# Editing an antibody Fv against an ArnR1-like protein

The target is an ArnR1-like winged helix-turn-helix domain-containing protein from Metallosphaera; the sequence used may be one domain of it.

Target sequence: MKSRRTSIEIVADILEVVSSGSGSKSSVMKNANLSEGLAGKYLDILRSKGLIDYVEGSYKLTEKGRQMLANFREIRKLELRLNELLNSTISQLS

Starting Fv: VH: DVQLVESGGGLVQPGGSRKLSCAASGFTFSRYDMHWVRQAPEMGLEWVAYIFDDGDLKYYGDTVKGRFTISRDNPKNTLFLQMTSLRSEDTAMYYCARELLTTFSGPRGMGYWGQGTSVTVSS VL: NIMLTQSPSSLAVSAGERVTMSCKSTQSILSILFGKNRLAWYQQKPGQSPKLLIYWASTRASGVPDRFTGSGSGTDFTLTINSVQPEDLAVYYCHQNFFLFTFGGGTKLEIK

Here is the predicted structure of the unmutated complex.
């Protein structure tokens, strides 16, 4: 069986949602596709690790959270380049 | 509410140029990867171009590579497609599309689409 | 280049019937890093923009009815509509986002 998302993927999804200015729990549930219980657990974890703060009724990224999100974005770019190289190599063998 | 509104289509002679725009609202534009997708009359969908949320990475379909340039102006919430050396085969409805949440685990799909703008290339 | 072949090119069924359509890629579109099949399904009704139905081969997009089910892995994928409704009259496209974001040729569904 198939885990749809790992914990680190869920963390990345939440950080993206919060970075988009949608820092309510309900926005995280909707945009990161999480149950209320899971959203609450991950938001608490992220806050305890200093990646997000709760400010004026919504979650915001800390500087540490922004840095982690930037790393996730670079990994996404590297995967696209990896897939480009794989596709090019496979196409040459066809 | 997420809205994407394309503009700039119309009639163009072969060999001509045209710049399409897509105005985005209802979301933080600078956080989402964007696409152009086209559909010739009575034909299927053809992916045209892709641009990363920060504009750093761009990819093009084989049929338009070297002739079309995708770009974005994040402060103005606008996506562009600069088309040059237009051919009759470029006649199509052109759609602006936004990826769903773009994340560490990679792309999901284009969750939001505009209504399209029509480009007709004929002499 | 990753090519997607859809079959059948068209079909017509009665409301309430089950419909299955196929999408095959020329190479695996399973992400090595994340274990995600980079395959999406779109619905395009006459005169409308496309609508995302399924992503990662089997995950329904928000607001998509339960009758739409995606399955498959690697190179072979299926969209199933488990009791077709009159409003499901559309062309259905598969789409890969492993690299270069190509579409299949589409399957036209008509309701008798």
């Amino acid at each position: 069986m198939k885990s749809r998302r790992t914990s680190i993927e869920i963390v990345a999804d939440i950080l993206e949602v919060v970075s988009s200015g949608s820092g309510s729990k309900s926005s995280v549930m909707k945009n990161a596709n999480l149950s209320e219980g899971l959203a609450g657990k991950y938001l608490d974890i992220l806050r305890s690790k200093g990646l997000i703060d709760y400010v004026e009724g919504s979650y915001k990224l800390t500087e540490k959270g922004r840095q982690m999100l930037a790393n996730f974005r670079e990994i996404r770019k590297l995967e696209l380049r990896l897939n480009e190289l794989l596709n090019s190599t496979i196409s040459q063998l066809s | 509410d997420v809205q994407l509104v394309e503009s700039g289509g119309g009639l163009v002679q072969p060999g001509g140029s045209r710049k399409l725009s897509c105005a985005a609202s209802g979301f933080t534009f600078s956080r989402y990867d964007m696409h152009w997708v086209r559909q010739a009359p009575e034909m299927g969908l053809e992916w045209v171009a892709y641009i990363f949320d920060d504009g750093d990475l761009k990819y093009y379909g084989d049929t338009v590579k070297g002739r079309f340039t995708i770009s974005r102006d994040n402060p103005k919430n606008t996506l562009f497609l600069q088309m040059t050396s237009l051919r009759s085969e470029d006649t199509a409805m052109y759609y602006c599309a936004r990826e769903l949440l773009t994340t560490f685990s990679g792309p999901r799909g284009m969750g939001y689409w505009g209504q399209g703008t029509s480009v007709t290339v004929s002499s | 280049n990753i090519m997607l072949t859809q079959s059948p090119s068209s079909l017509a069924v009665s409301a309430g019937e089950r419909v299955t359509m196929s999408c095959k890629s020329t190479q695996s579109i399973l992400s090595i890093l994340f274990g995600k099949n980079r395959l999406a399904w779109y619905q395009q009704k006459p005169g409308q923009s496309p609508k995302l139905l399924i992503y990662w081969a089997s995950t329904r997009a928000s607001g998509v009815p339960d009758r739409f089910t995606g399955s498959g892995s690697g190179t072979d994928f299926t969209l199933t509509i488990n009791s077709v409704q009159p409003e499901d009259l559309a062309v259905y496209y598969c789409h890969q986002n492993f690299f270069l974001f190509t579409f299949g040729g589409g399957t036209k569904l008509e309701i008798k």

The site spans the N-terminal loop (Ser3 to Thr6), the following helix with its acidic Glu9, Asp13 and Glu16, and Asn31. It also takes in a helical stretch from Phe72 to Ser91, where Leu80 sits among charged and polar neighbours.

Binder residues carry HC (heavy chain) or LC (light chain), and unprefixed residues are the target's. Numbering is sequential along each chain. All complexes here are computed, and every binding outcome is a prediction drawn from them, not a measurement. Each variant is compared with its parent, the best design so far.

## 1. HC T102A + LC K36M

HC Thr102, in CDR-H3, rests against Arg76 and hydrogen-bonds to it through its own backbone. LC Lys36, in CDR-L1, pairs with Glu9 and bonds to the Arg4 backbone.

By the model, binding is about as likely as before, and the parent stays. The alanine only grazes Glu16 and Arg76, while the methionine lies against Lys2. The lost polar contacts appear dispensable here.

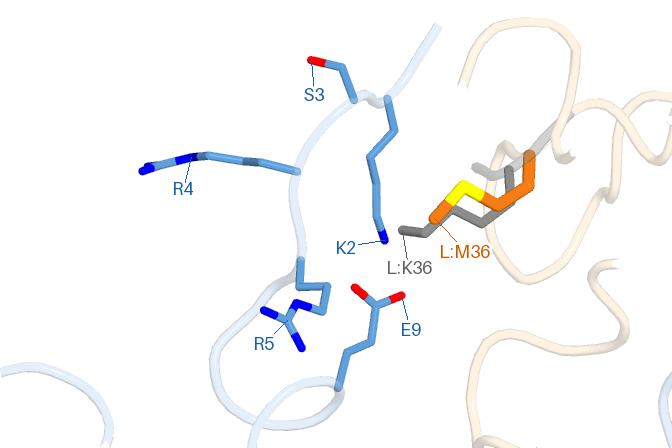
LC K36M near Lys2, Arg4 and Glu9, with the old side chain gray, the new one orange and target residues blue. The close-ups each come from a single predicted structure, whose polar contacts are dashed; only those that persist from model to model count as bonds in the text.

## 2. HC R31T + HC D33W + HC F52Y + LC F99G

In CDR-H1, HC Arg31 touches Ser20 and Arg73, and HC Asp33 pairs with Arg76. HC Phe52 (CDR-H2) covers Arg76, Lys77 and Leu80; LC Phe99 (CDR-L3) covers Asn83, Glu84 and Asn87.

The model finds this variant far less likely to bind, and it is dropped. It cannot be placed reliably on the target, so no contacts explain the result.

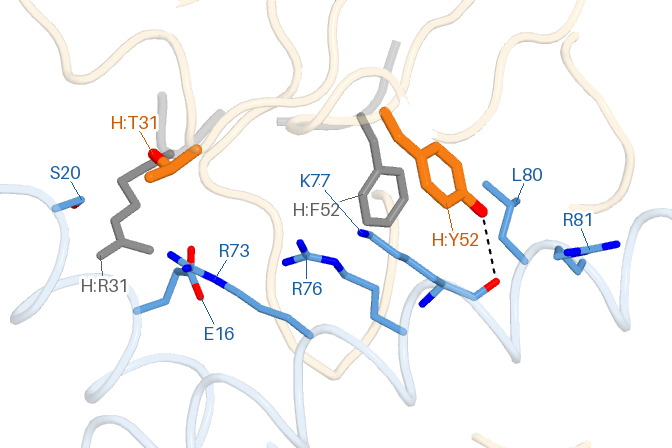
HC F52Y and HC R31T with Ser20, Arg73, Arg76, Lys77 and Leu80.

## 3. HC G109A + LC L30Q + LC K36R + LC F98Y

HC Gly109 (CDR-H3) and LC Leu30 (CDR-L1) have no lasting target contact. LC Lys36 engages Arg4 and Glu9, and LC Phe98 (CDR-L3) meets Asn83 through packing and a backbone hydrogen bond.

The variant is predicted more likely to bind and becomes the parent. The edited positions keep the same contacts. Elsewhere, HC Tyr59 reaches Leu80, HC Ser105 bonds to Asp13 and HC Arg108 bonds to the Arg76 backbone, while some packing is lost. The loops may settle better, but no single edit can be credited.

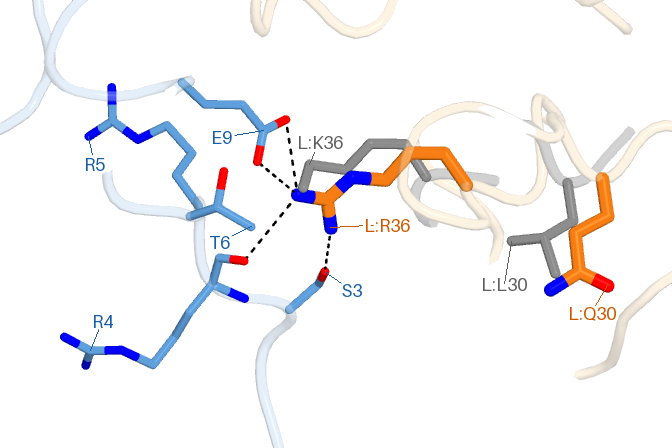
LC K36R and LC L30Q beside Arg4, Arg5 and Glu9.

## 4. HC K58I + HC L101S

Neither HC Lys58 in CDR-H2 nor HC Leu101 in CDR-H3 touches the target consistently in the parent.

Binding becomes more likely by the model, and both edits are carried forward. Neither new residue makes a stable contact, but LC Tyr98 gains a side-chain hydrogen bond to Asn83, and HC Asp33 loses its salt bridge to Arg76. The benefit is presumably indirect, perhaps through loop shape.

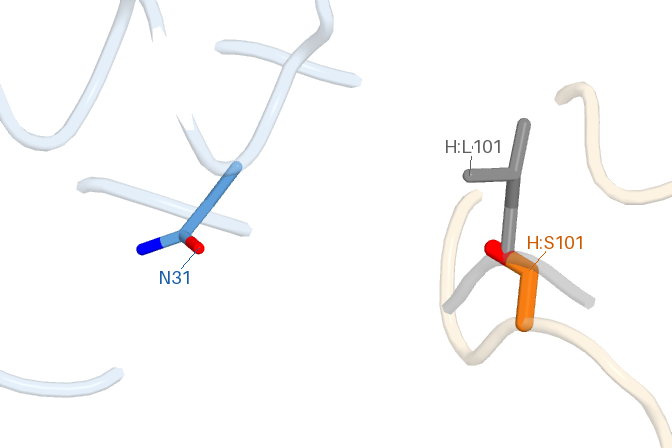
HC L101S shown with Asn31.

## 5. HC Y50W + LC Y98P

HC Tyr50, in CDR-H2, lies against Leu80. LC Tyr98 packs against Asn83 and bonds to it through both backbone and side chain.

This pair is less likely to bind, by the model, and is set aside. Tryptophan still meets Leu80, but proline keeps only the backbone bond. HC Leu57 also leaves Leu80, and HC Tyr59 loses its bond to Glu84. Either the missing light-chain ring or a crowded CDR-H2 could be responsible.

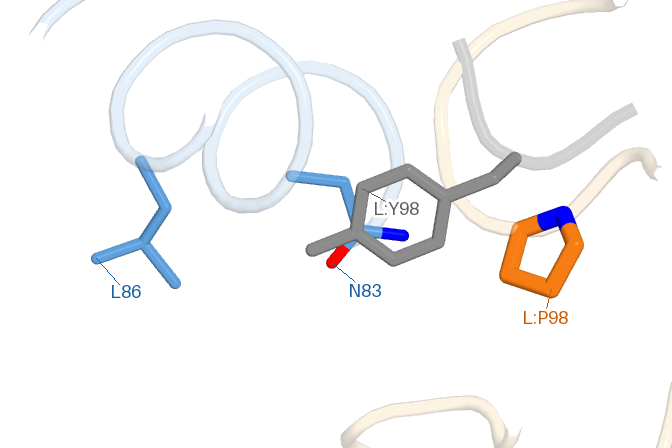
LC Y98P beside Asn83 and Leu86.

## 6. LC I32P + LC R36K

In CDR-L1, LC Ile32 touches Leu86, while LC Arg36 holds Glu9 and the Arg4 backbone.

The predicted chance of binding is essentially unchanged, so the parent stands. Proline still touches Leu86, and lysine keeps the salt bridge without the Arg4 bond. This suggests that the arginine is not essential to the gain in variant 3.

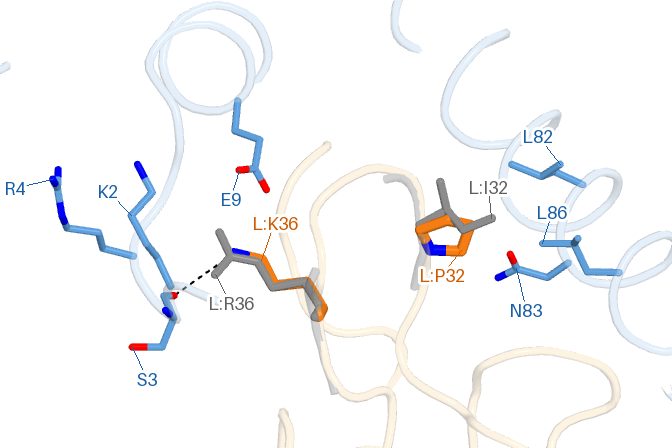
LC R36K and LC I32P with Arg4, Glu9 and Leu86.

## 7. HC F52Y + HC Y59F + HC S105T + LC F34Y

HC Phe52 touches Lys77, and HC Tyr59, also in CDR-H2, touches Leu80 and bonds to Glu84. HC Ser105 (CDR-H3) bonds to Asp13 and meets Arg5 and Glu9. LC Phe34 (CDR-L1) rests on Thr6 and Glu9.

Modelled binding is far less likely, and nothing is kept. HC Tyr52 adds contacts and HC Thr105 retains the Asp13 bonds, but HC Phe59 lacks the hydroxyl for Glu84 and LC Tyr34 leaves Thr6. HC Thr103, HC Phe104 and HC Arg108 all lose hydrogen bonds with Arg76. The added packing apparently cannot offset these losses.

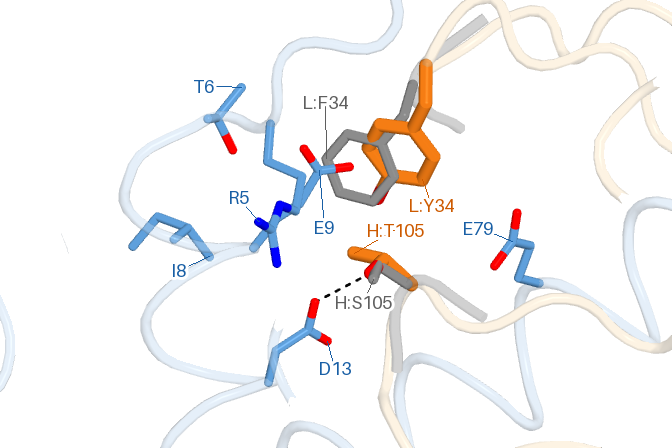
HC S105T and LC F34Y near Arg5, Thr6, Glu9 and Asp13.

## 8. HC D53N + LC Y98N

HC Asp53, in CDR-H2, forms a salt bridge with Arg73, and LC Tyr98 holds Asn83.

The model rates the variant less likely to bind, leaving the parent in place. Neutral HC Asn53 only brushes Arg73. LC Asn98 preserves the hydrogen bonding to Asn83 but not the packing, and the bond from HC Tyr59 to Glu84 disappears. The lost charge and the lost ring may both contribute.

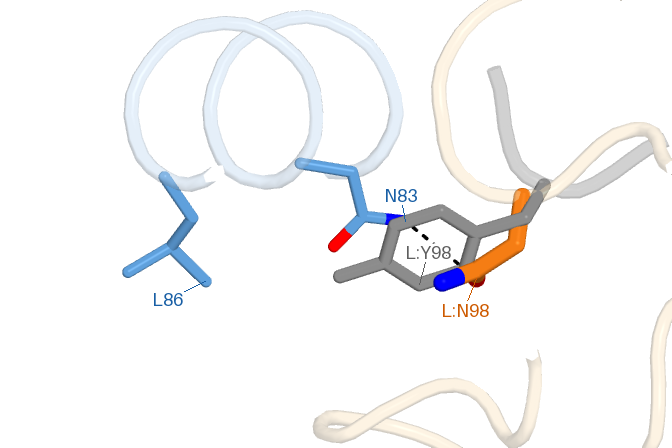
LC Y98N next to Asn83 and Leu86.

## 9. HC D54E + HC L100D + HC S101L + HC A109G

HC Asp54, in CDR-H2, bridges Arg73 and Lys77. The three CDR-H3 residues have no persistent target contact.

The variant is far less likely to bind in the model and is discarded. HC Glu54 loses both bridges despite keeping the charge. HC Leu101 skims Glu16 and Asn31, the other two remain without contacts, and HC Glu99 loses its salt bridge to Arg76. Two edits undo earlier changes, so altered CDR-H3 shape is as plausible a cause as the longer acid.

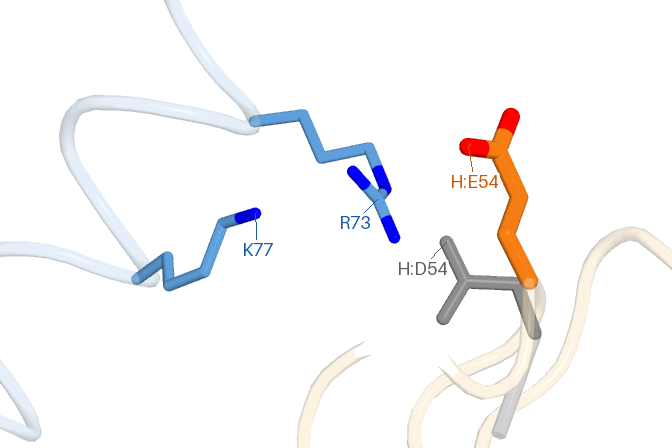
HC D54E with Arg73 and Lys77.

## 10. HC Y59F + HC F104Y + HC S105G + HC G106L

HC Tyr59 meets Leu80 and Glu84. In CDR-H3, HC Phe104 nestles among Glu9, Ala12, Phe72, Ile75 and Arg76, HC Ser105 bonds to Asp13, and the HC Gly106 backbone bonds to Arg76.

These edits make predicted binding far less likely and are not retained. HC Phe59 loses the Glu84 bond, HC Tyr104 loses Phe72, HC Gly105 hardly reaches Asp13, and HC Leu106 lets go of Arg76. A hydroxyl in a largely nonpolar patch, or bulk in place of a flexible glycine, may unseat the loop.

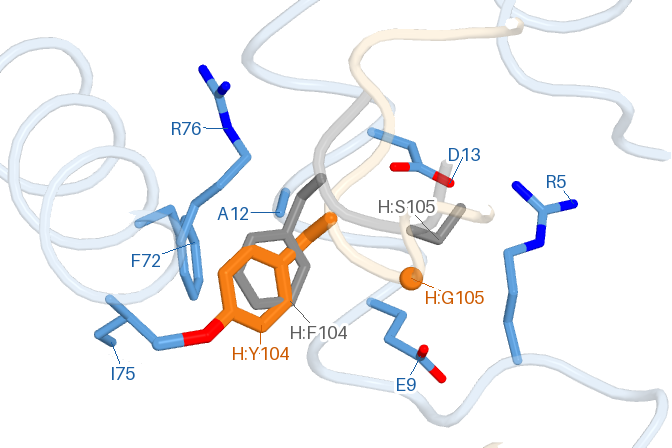
HC F104Y and HC S105G among Glu9, Asp13, Phe72, Ile75 and Arg76.

## 11. HC F52W + LC R38Y

HC Phe52 lies along Lys77, and LC Arg38, in CDR-L1, pairs with Glu79.

By the model, the result is less likely to bind, so the parent continues. Tryptophan keeps the Lys77 contact, and tyrosine replaces the salt bridge with a hydrogen bond and packing. HC Leu57 loses Lys77, HC Tyr59 loses Leu80 and HC Glu99 loses Arg76, possibly because the larger indole displaces its neighbours.

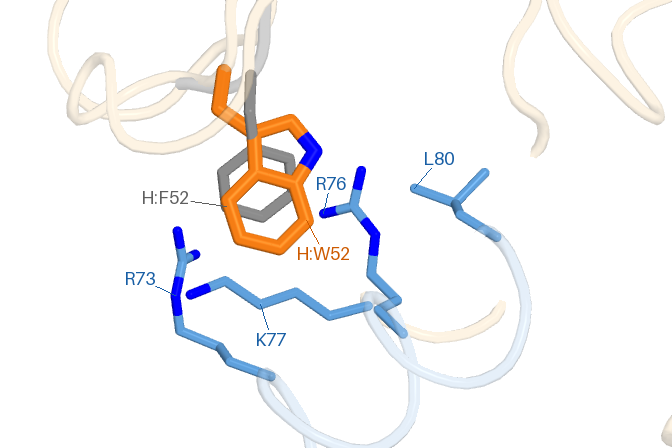
HC F52W near Arg73, Arg76, Lys77 and Leu80.

## 12. HC T103N + HC S105V + LC Y98A + LC F99S

HC Thr103 (CDR-H3) touches Asp13 and bonds through its backbone to Arg76, while HC Ser105 bonds to Asp13. LC Tyr98 and LC Phe99 cover Asn83, the latter also Glu84.

Binding is computed to be less likely, and the edits are dropped. HC Asn103 loses the Arg76 bond, and HC Val105, with no hydroxyl, touches only Glu9. LC Ala98 keeps just its backbone bond, and LC Ser99 shifts to Asn87. Both loops probably share the cost.

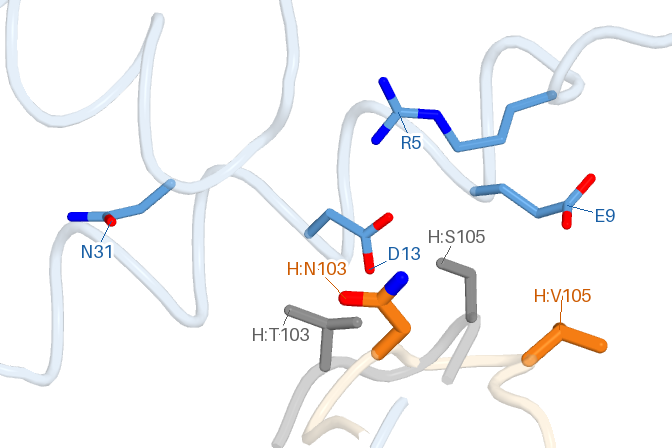
HC S105V and HC T103N with Arg5, Glu9 and Asp13.

## 13. HC R31T + HC D33W + LC Q27H + LC F99A

HC Arg31 pairs with Glu16 and touches Ser20, whereas HC Asp33 only grazes Arg76. LC Gln27 (CDR-L1) bonds to Asn87, and LC Phe99 covers Asn83 and Glu84.

The model finds this variant about as likely to bind as the parent, which is retained. HC Thr31 disengages and LC His27 only skims Ser91, but HC Trp33 meets Lys77 and LC Ala99 meets Glu84 and Asn87. New packing may offset the salt bridges lost, including ones from HC Asp53 and HC Asp54. Variant 2 shares both heavy-chain edits, which casts suspicion on its HC F52Y or LC F99G, although the parent differs.

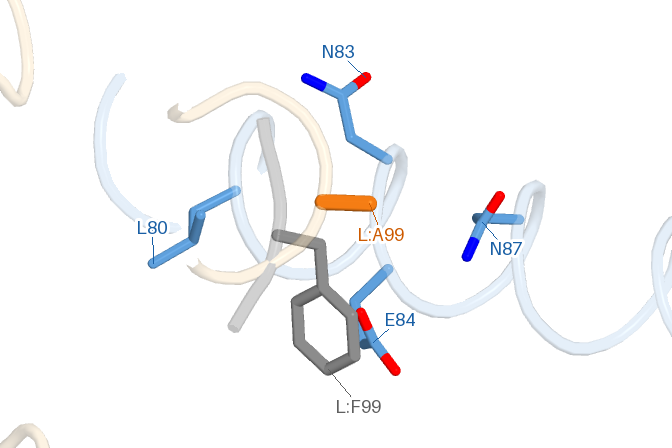
LC F99A beside Asn83, Glu84 and Asn87.

## 14. HC F104R + HC S105H + LC L33Y + LC R36Q

HC Phe104 packs against both helices, and HC Ser105 bonds to Asp13. In CDR-L1, LC Leu33 touches Glu79, and LC Arg36 holds Arg4 and Glu9.

The variant is predicted far less likely to bind and goes no further. HC Arg104 makes only glancing contacts, HC His105 loses Asp13, LC Tyr33 moves to Leu82, and LC Gln36 scarcely reaches Glu9. Since LC position 36 tolerates other replacements, the likelier cause is in CDR-H3, where a charge replaces a well-packed ring.

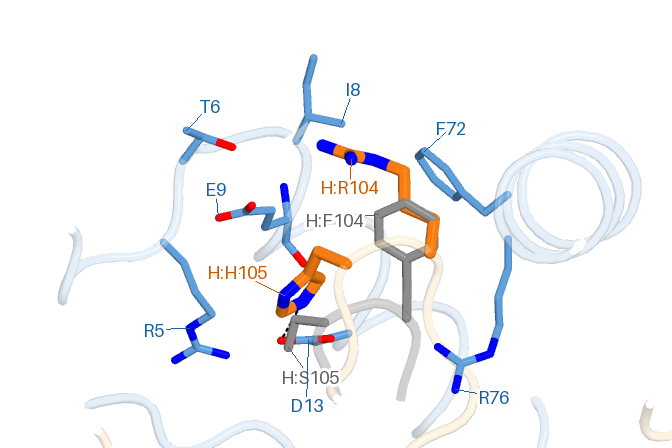
HC F104R and HC S105H near Glu9, Asp13, Phe72 and Arg76.

## 15. HC Y50D + HC L57E

HC Tyr50 and HC Leu57, both in CDR-H2, rest on Leu80, and the leucine also touches Lys77.

Binding is far less likely by the model, and the parent is kept. Aspartate makes no lasting contact, glutamate only brushes Lys77, and HC Asp54 loses its bridge to that lysine. Despite the basic residues nearby, Leu80 seems to need nonpolar cover, and extra acids may repel those already in the loop.

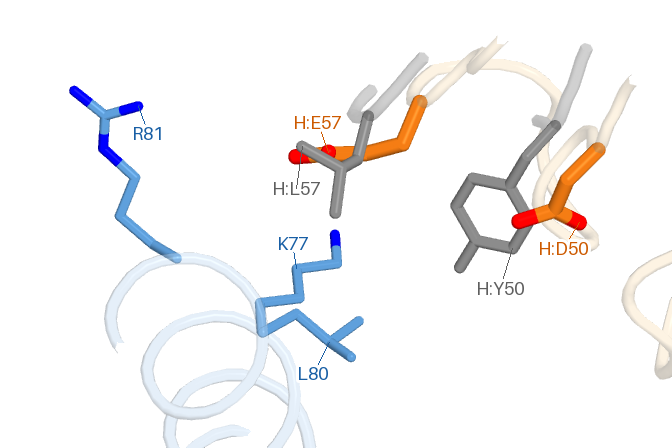
HC L57E and HC Y50D with Lys77, Leu80 and Arg81.

## 16. LC R36E + LC R38N

LC Arg36 pairs with Glu9 and bonds to the Arg4 backbone, and LC Arg38 pairs with Glu79.

The modelled likelihood of binding stays about level, and the parent remains. LC Glu36 finds Lys2, though it also sits near the like-charged Glu79, and LC Asn38 has no regular partner. New contacts, including a bond from LC Ser31 to Glu79, may compensate.

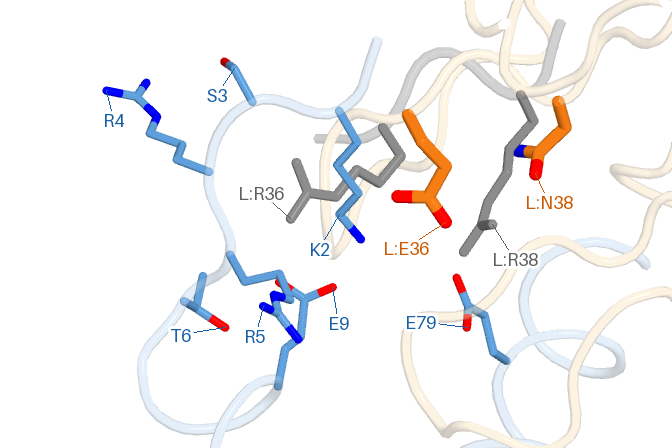
LC R36E and LC R38N with Lys2, Arg4, Glu9 and Glu79.

## The final design

The best design is variant 4, carrying HC K58I + HC L101S + HC G109A + LC L30Q + LC K36R + LC F98Y. By the model, it is far more likely to bind than the starting Fv, and its interface is predicted with confidence.

Final sequence: VH: DVQLVESGGGLVQPGGSRKLSCAASGFTFSRYDMHWVRQAPEMGLEWVAYIFDDGDLIYYGDTVKGRFTISRDNPKNTLFLQMTSLRSEDTAMYYCARELSTTFSGPRAMGYWGQGTSVTVSS VL: NIMLTQSPSSLAVSAGERVTMSCKSTQSIQSILFGRNRLAWYQQKPGQSPKLLIYWASTRASGVPDRFTGSGSGTDFTLTINSVQPEDLAVYYCHQNYFLFTFGGGTKLEIK

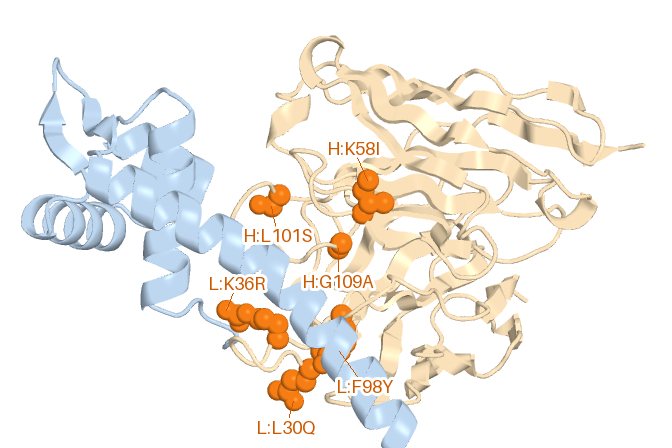
The whole final complex, with the target pale blue, the binder pale orange and side chains that differ from the start as orange spheres.

## What this target wants from a binder

Every variant combines edits, so preferences at single positions are inferences.

In CDR-H3, the predictions favor a nonpolar ring at HC Phe104, spanning Ala12, Phe72 and Ile75. Around it they favor small residues, HC Thr103, HC Ser105 and HC Gly106, that hydrogen-bond to Asp13 or Arg76. HC Glu99 and HC Arg108 complete the network around Arg76.

In CDR-H2, they favor hydrophobic cover for Leu80 and Lys77 from HC Tyr50, HC Phe52, HC Leu57 and HC Tyr59, whose hydroxyl reaches Glu84. HC Asp53 and HC Asp54 suit the basic Arg73 and Lys77, although some of their bridges can be traded for other contacts. On the light chain, LC Tyr98 is favored, offering Asn83 both a ring and hydrogen bonds.

The predictions are more permissive at HC positions 31 and 33 and LC positions 32 and 36. They disfavor acids facing Leu80, added charge or bulk at the CDR-H3 tip, larger rings at HC position 52, and removal of the HC Tyr59 hydroxyl or the LC Tyr98 ring. Residues without target contacts also deserve attention, since HC K58I + HC L101S improves predicted binding with no steady contact of its own.